User: A proline on a target helix sits in the middle of this site. How does the nanobody meet it? The target is lipopolysaccharide core heptose(I) kinase RfaP from Anaerohalosphaera lusitana, possibly just one domain.

Target sequence: MLAEHDLNAPPVVAVGELKLGPFVLENFTFTEAVNHAPDLYEHVQAFAKSSSHLERRSFIEQLGETIGRMHATNISHGDLRPGNVLARKTDDRWQFFFLDNERTRKYMRIPRKLILKNLVQINMLHSDVLSSTDRMRFFKAYLRSNPKLVPERKLIARKSAQRTAERLNKKKHK

Starting nanobody: QVQLQESGGGLVQAGGSLRLSCAASGNTLGGDNNGWYRQAPGKEREFVAAIFTSGGKIYADSVKGRFTISRDNAKNTVYLQMNSLKPEDTAVYYCASISTEYWGQGTQVTVSS

This is the structural model for those sequences.
Amino acid sequence: MLAEHDLNAPPVVAVGELKLGPFVLENFTFTEAVNHAPDLYEHVQAFAKSSSHLERRSFIEQLGETIGRMHATNISHGDLRPGNVLARKTDDRWQFFFLDNERTRKYMRIPRKLILKNLVQINMLHSDVLSSTDRMRFFKAYLRSNPKLVPERKLIARKSAQRTAERLNKKKHK
Amino acid sequence: QVQLQESGGGLVQAGGSLRLSCAASGNTLGGDNNGWYRQAPGKEREFVAAIFTSGGKIYADSVKGRFTISRDNAKNTVYLQMNSLKPEDTAVYYCASISTEYWGQGTQVTVSS
Repeated sequence: MLAEHDLNAPPVVAVGELKLGPFVLENFTFTEAVNHAPDLYEHVQAFAKSSSHLERRSFIEQLGETIGRMHATNISHGDLRPGNVLARKTDDRWQFFFLDNERTRKYMRIPRKLILKNLVQINMLHSDVLSSTDRMRFFKAYLRSNPKLVPERKLIARKSAQRTAERLNKKKHK
Repeated sequence: QVQLQESGGGLVQAGGSLRLSCAASGNTLGGDNNGWYRQAPGKEREFVAAIFTSGGKIYADSVKGRFTISRDNAKNTVYLQMNSLKPEDTAVYYCASISTEYWGQGTQVTVSS
């Protein structure tokens, strides 16, 4: 019965929402409760300028674990782009807060299409900011927390990378 | 470096029980999330159950209530207790450390009607 805290949570925590309680899952709302925490764009840019590889790795792995847990509980974020994810470090653990939840939904079984959509959305950071190693670390941590997808890891990784590259290329041509 | 060895498979009548074991060598199982997967002839490998380092457990819908995953860190072993077995549970069962691509050789479970 001991709740394990490797996933930064009491036993009932909604993925990445310690402060809002886990079972207000149908509508995640992050108002002023986050107190000016920086978004993922800001964090990743700060890590790009820093020499702290340990903290960068920990951040990326904990982000992957958090989103993996979200999907493992069959929750799809309605608009999971880096600007909608805030993060704050507390006691050597990263806490993630998800904004703009009007279309966030819990399913009986999350469709693979929505999993892929969220993975592409969160991965919309330029390659000169995140390395391929960073992206690999994210996905490994994601699968640690979403073990149902392990048999599909090669397919999901390939589709996610291809769609991310296509979307980044479209932005470049605009 | 991690070697995984499944055991405990066999032939069982529908409604029966089996307990699968997955012993690891070279590294500890408690440092990673662990899982059981299965593959029936002509089908893709599918998820069965996982146990997290936290001790939390998740199951595929098709086995929930019938199968129980557990881990004994002192023995470096993960178990799958399978009760109320059905013919559709017939498959080769694999254990895995979730973060790796390493699988055991698998153990055959055959459930006769």

Model: Nanobody residues F47, A50, F52, I58 and I98 surround that proline, P147, and Y37 hydrogen-bonds to its backbone. Nearby, nanobody N33 bonds to the backbone of target R144, while D61 and E101 form salt bridges with target R109 and R153. Numbering is sequential along each chain. Every structure and binding outcome here comes from computation, not experiment.

User: What does I98Y do in CDR3?

Model: It is predicted to destabilize the complex greatly. Isoleucine rests against target P147, whereas the tyrosine mutant has no reliable pose. The larger, rigid ring may not fit beside the proline.

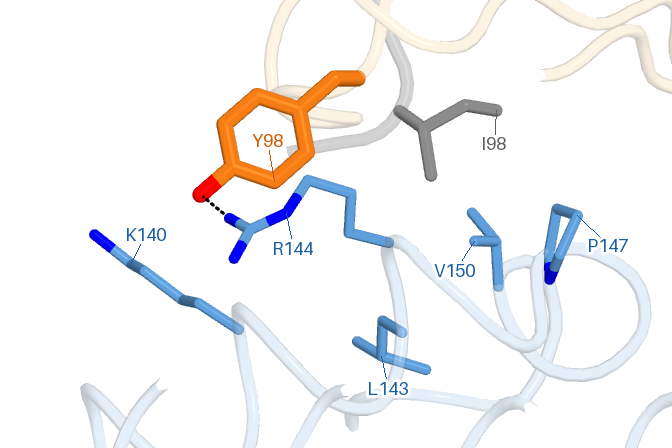
I98Y beside target L143, P147 and V150, with the old side chain gray, the new one orange and target residues blue. Here and below, any dashes link polar atoms that lie close in one sampled model; the text goes by what most predictions agree on, which may be fewer bonds.

User: And S99G, next door?

Model: The modelled interaction gets stronger. Serine lies against target R144, while glycine only grazes R144 and K140, and nanobody N33 now packs against R144. Removing the side chain may let the arginine settle against CDR1. This mutant becomes the parent sequence.

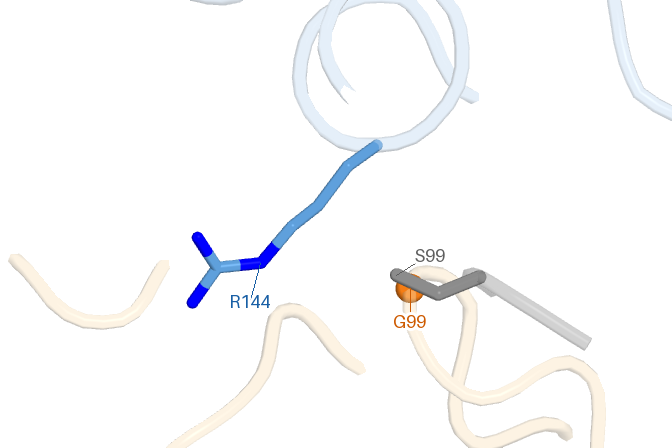
S99G with target R144.

User: How does N33Q/I98N fare?

Model: The modelled interaction gets much weaker. In the parent sequence, N33 holds target R144 through packing and a backbone hydrogen bond, and I98 covers P147. The mutant cannot be placed with confidence. Glutamine may overshoot the bond, and asparagine puts a polar group against a nonpolar ring, but their effects cannot be separated.

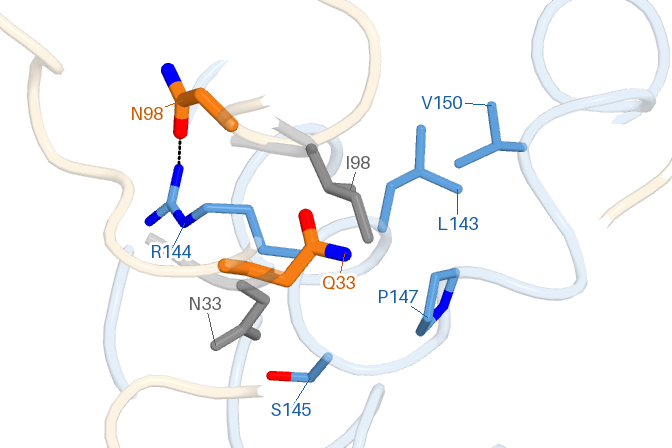
N33Q/I98N near target R144, P147 and V150.

User: What about D32H/N33T/E101D?

Model: Together they are predicted to stabilize the complex, and all three carry forward. In CDR1, T33 keeps both the backbone bond and the packing with target R144, but H32 gives up a salt bridge to it. In CDR3, E101 only brushes target K140 and R153 by now, and D101 makes no lasting contact. The contacts do not explain the gain, and no one substitution can claim it.

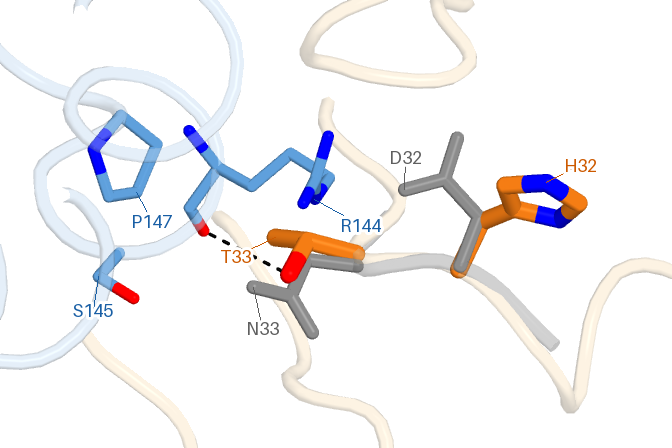
N33T and D32H near target R144, S145 and P147.

User: What happens with Y59F/G99K?

Model: The modelled interaction is far weaker. Position 59 in CDR2 skims target K148 with either ring. K99 presses against target R144, and nanobody I98 gains contacts with R144 and V150. More contact need not help: lysine brings positive charge and bulk beside an arginine, a plausible cost, though this mutant does not isolate it.

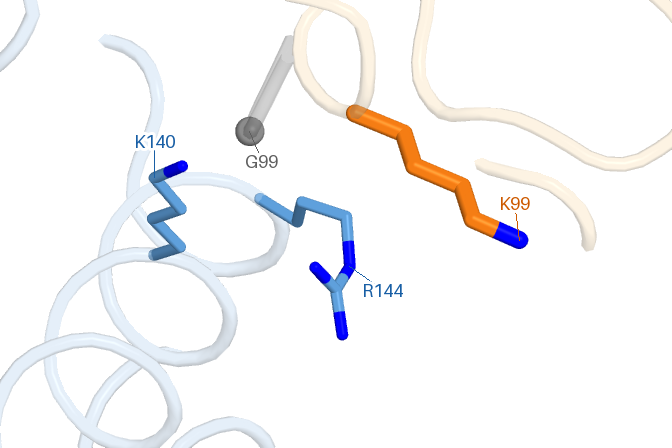
G99K with target K140 and R144.

User: Suppose we take T33I/A50L/I98V.

Model: That is predicted to destabilize the complex severely, leaving no dependable pose. In the parent sequence, T33 bonds to target R144, A50 in CDR2 touches P147, and I98 packs against L143 and P147. The substitutions remove a hydroxyl, add bulk by the proline and shorten a hydrophobic contact, and any of these could matter.

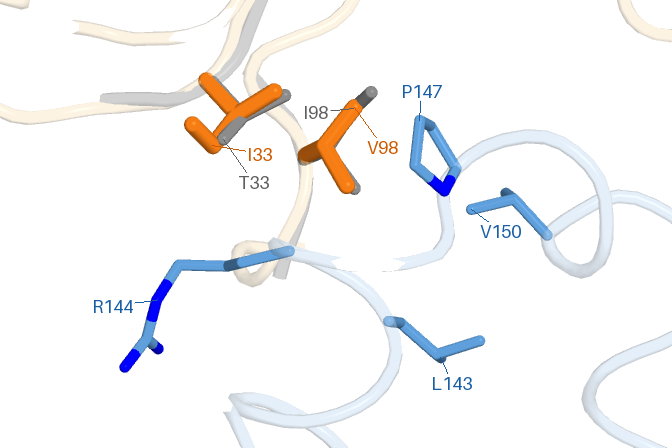
I98V and T33I overlaid on the parent sequence's pose, near target L143, R144, P147 and V150.

User: What does G99R do by itself?

Model: It makes the modelled interaction much weaker. Where glycine hardly reaches the target, arginine packs against R144, as does nanobody I98. This resembles the lysine mutant and suggests that a long, positive side chain is unwelcome near target K140 and R144. Since glycine also outperforms serine, space may matter as well as charge.

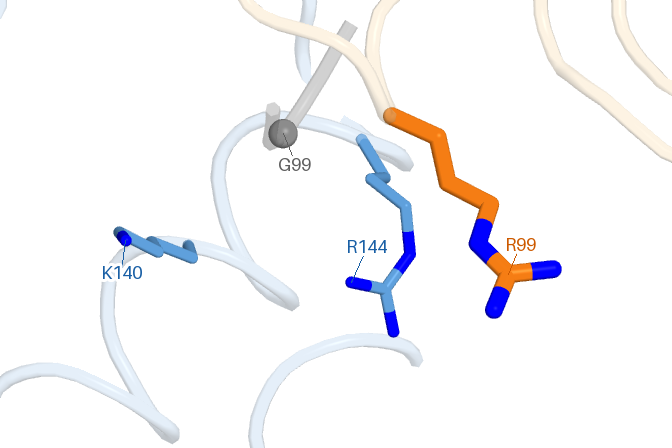
G99R with target K140 and R144.

User: And S54A/G56S/Y59R in CDR2?

Model: The modelled interaction is essentially unchanged, so the parent sequence stays. Positions 54 and 56 have no persistent target contact before or after, and R59 grazes target K148 just as tyrosine does. These positions seem peripheral enough to tolerate the changes.

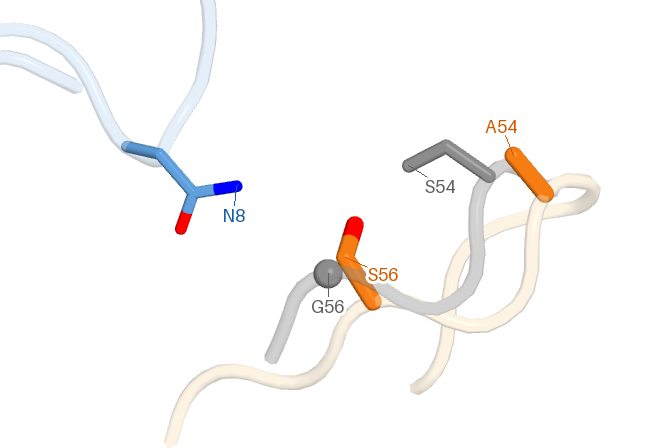
S54A and G56S with target N8.

User: How about F52H/S54V?

Model: A large destabilization of the complex is predicted. F52 in CDR2 packs against target S145 and P147, but histidine loses the proline and only brushes R144 and S145. Nanobody I98 picks up contact with R144, and position 54 stays clear of the target. The smaller, more polar ring at 52 is the likelier cause, although the substitutions come together.

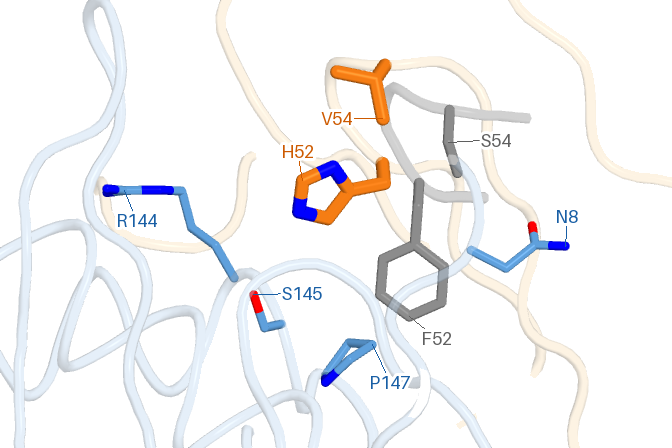
F52H/S54V near target N8, R144, S145 and P147.

User: What about A50L alone?

Model: The modelled interaction weakens sharply. Alanine's methyl group sits against target P147, and with leucine no trustworthy pose emerges. There is probably room for only a small side chain here. This substitution could by itself account for the result with T33I/A50L/I98V, so that mutant says little about its other two changes.

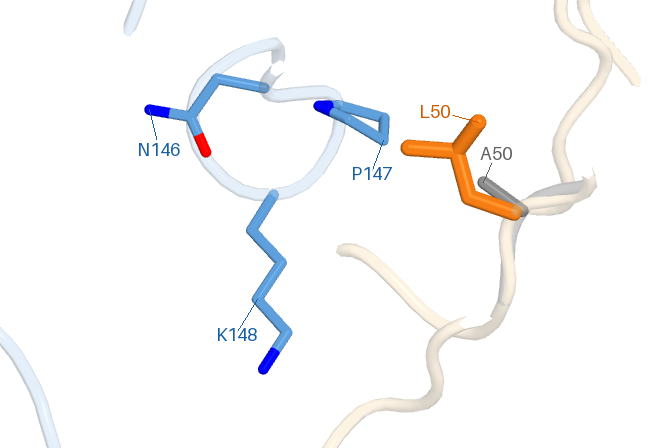
A50L overlaid on the parent sequence's pose, beside target N146, P147 and K148.

User: How does T33S/S54E compare?

Model: The modelled interaction gets weaker. T33 packs against target R144 and bonds to its backbone, while serine keeps only a faint contact. Position 54 still has no steady partner. Serine retains the hydroxyl, so threonine's methyl group may help hold it in position, though a cost from the glutamate cannot be excluded.

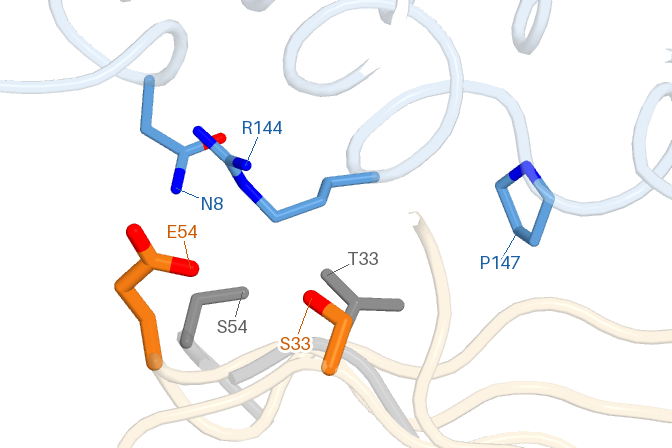
T33S/S54E near target N8, R144 and P147.

User: What comes of A50G/F52D?

Model: The pair is predicted to destabilize the complex heavily, and the pose becomes uncertain. Both original residues touch target P147, and F52 also covers S145. Deleting the methyl group and swapping the ring for a carboxylate probably strips away much of the proline's nonpolar surroundings.

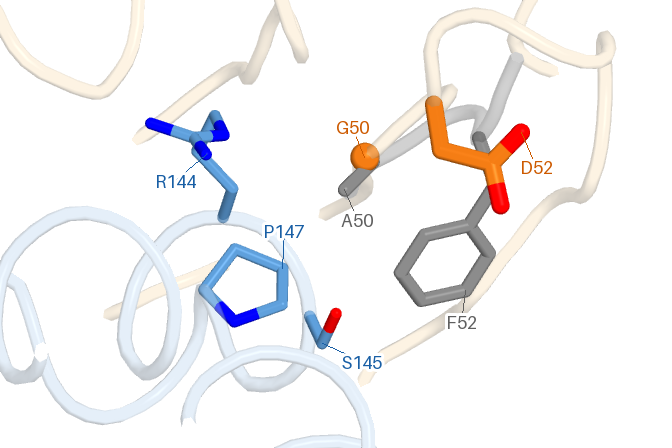
F52D and A50G near target R144, S145 and P147.

User: And T33S/I58D/I98K?

Model: Here the modelled interaction gets far weaker, with no credible pose. In the parent sequence, T33 holds target R144, I58 in CDR2 lies along K148, and I98 meets L143 and P147. Aspartate might seem a match for the target lysine, but this mutant trades two hydrophobic contacts for charges and alters position 33 too, so the blame cannot be assigned.

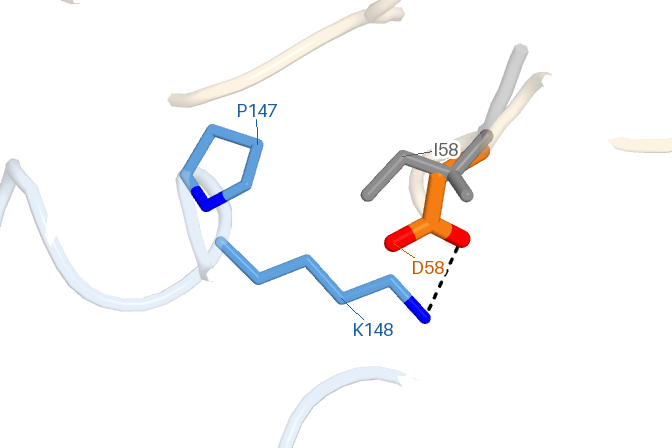
I58D with target P147 and K148.

User: What does F52G/G99W give?

Model: It gives a much weaker modelled interaction and no settled pose. Glycine removes the ring that covers target S145 and P147, while tryptophan adds great bulk where G99 only skims K140 and R144. Either could be disruptive, given the earlier mutants at these positions.

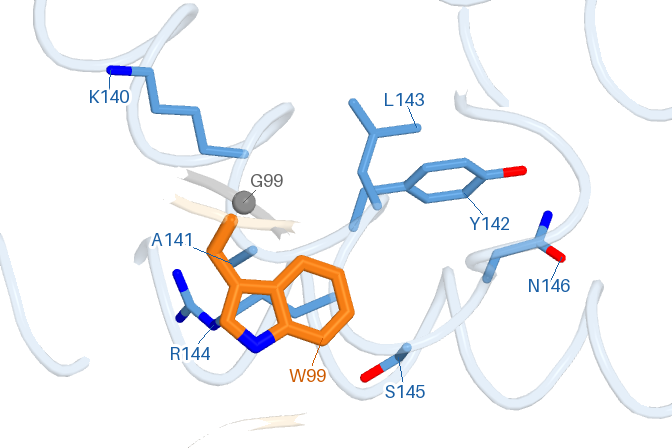
G99W overlaid on the parent sequence's pose, beside target residues K140 through N146.

User: What about H32D/F52Y?

Model: This pair is predicted to stabilize the complex, and it becomes the parent sequence. Y52 keeps the packing against target S145 and P147, adds a hydrogen bond to the S145 backbone and reaches R69. The restored D32 lightly touches target R144, which histidine does not, and nanobody I98 gains contact with V150. Tyrosine plausibly helps by adding a hydroxyl while preserving the ring, but the aspartate may share the credit.

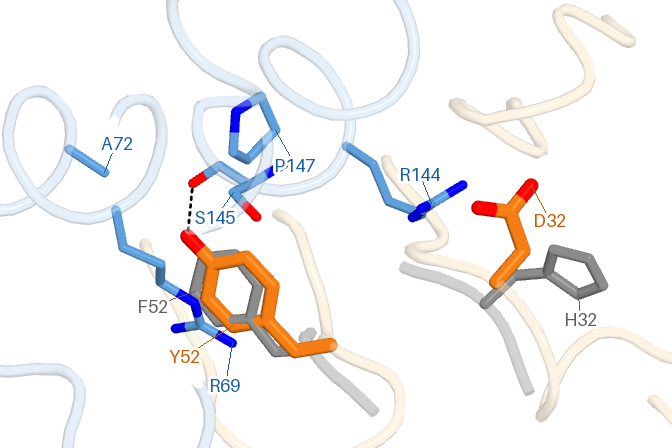
F52Y and H32D near target R69, R144, S145 and P147.

User: How does T33I/S54T/D101S do?

Model: The modelled interaction gets much weaker, and the mutant has no reliable placement. In the current parent sequence, T33 bonds to the backbone of target R144, D101 forms a salt bridge with R153, and S54 has no regular contact. Isoleucine lacks the hydroxyl and serine lacks the charge, so two polar links are probably at stake.

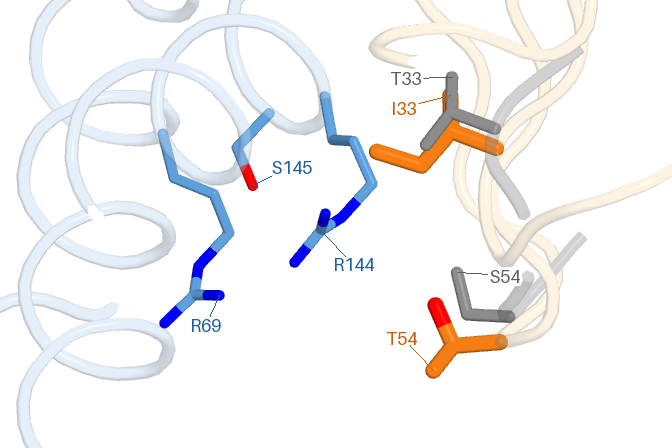
T33I and S54T near target R69, R144 and S145.

User: And A50E/Y59S/D101S?

Model: These are predicted to destabilize the complex greatly, again without a dependable pose. Glutamate brings size and charge to where A50 meets target P147, and S101 cannot replace the salt bridge to R153. Y59 only grazes target K148, making it the least likely culprit, though none is isolated.

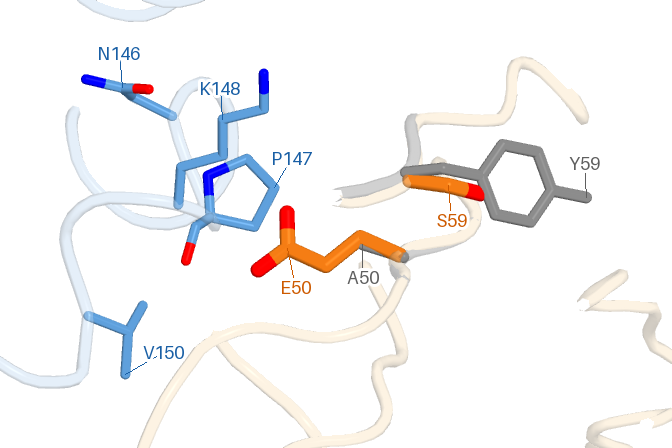
A50E and Y59S overlaid on the parent sequence's pose, near target N146, P147, K148 and V150.

User: Which design is best overall?

Model: The best is the parent sequence formed by H32D/F52Y. It differs from the start by N33T/F52Y/S99G/E101D, with position 32 back to aspartate. Its modelled interaction is much stronger than the starting nanobody's, and its interface is predicted with confidence.

Final nanobody: QVQLQESGGGLVQAGGSLRLSCAASGNTLGGDTNGWYRQAPGKEREFVAAIYTSGGKIYADSVKGRFTISRDNAKNTVYLQMNSLKPEDTAVYYCASIGTDYWGQGTQVTVSS

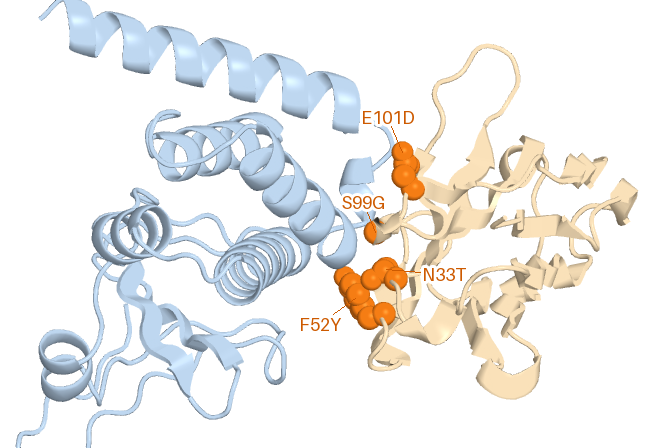
The whole final complex, with the target pale blue, the nanobody pale orange and side chains that differ from the start as orange spheres.

User: So what does this target want from a binder?

Model: The predictions favor a close, largely nonpolar fit around target P147. That means a small alanine at nanobody position 50, an isoleucine at 98 that also reaches target L143 and V150, and a six-membered aromatic ring at 52, with tyrosine adding a bond to the S145 backbone. Beside target R144, they favor a compact hydrogen-bonding residue such as threonine at 33, and glycine at 99.

Framework residues Y37, F47 and W103, never varied here, cover target P147, K148, V150 and P151, while nanobody I58 lies against K148. Acidic residues at 61 and 101 pair with target R109 and R153, though neither bridge is tested alone. Positions 54, 56 and 59 appear more tolerant.

The predictions argue against added bulk at 50 or 98, long positive side chains at 99, losing the phenyl ring at 52, and combinations that remove the hydrogen bond at 33 or put charges against the proline.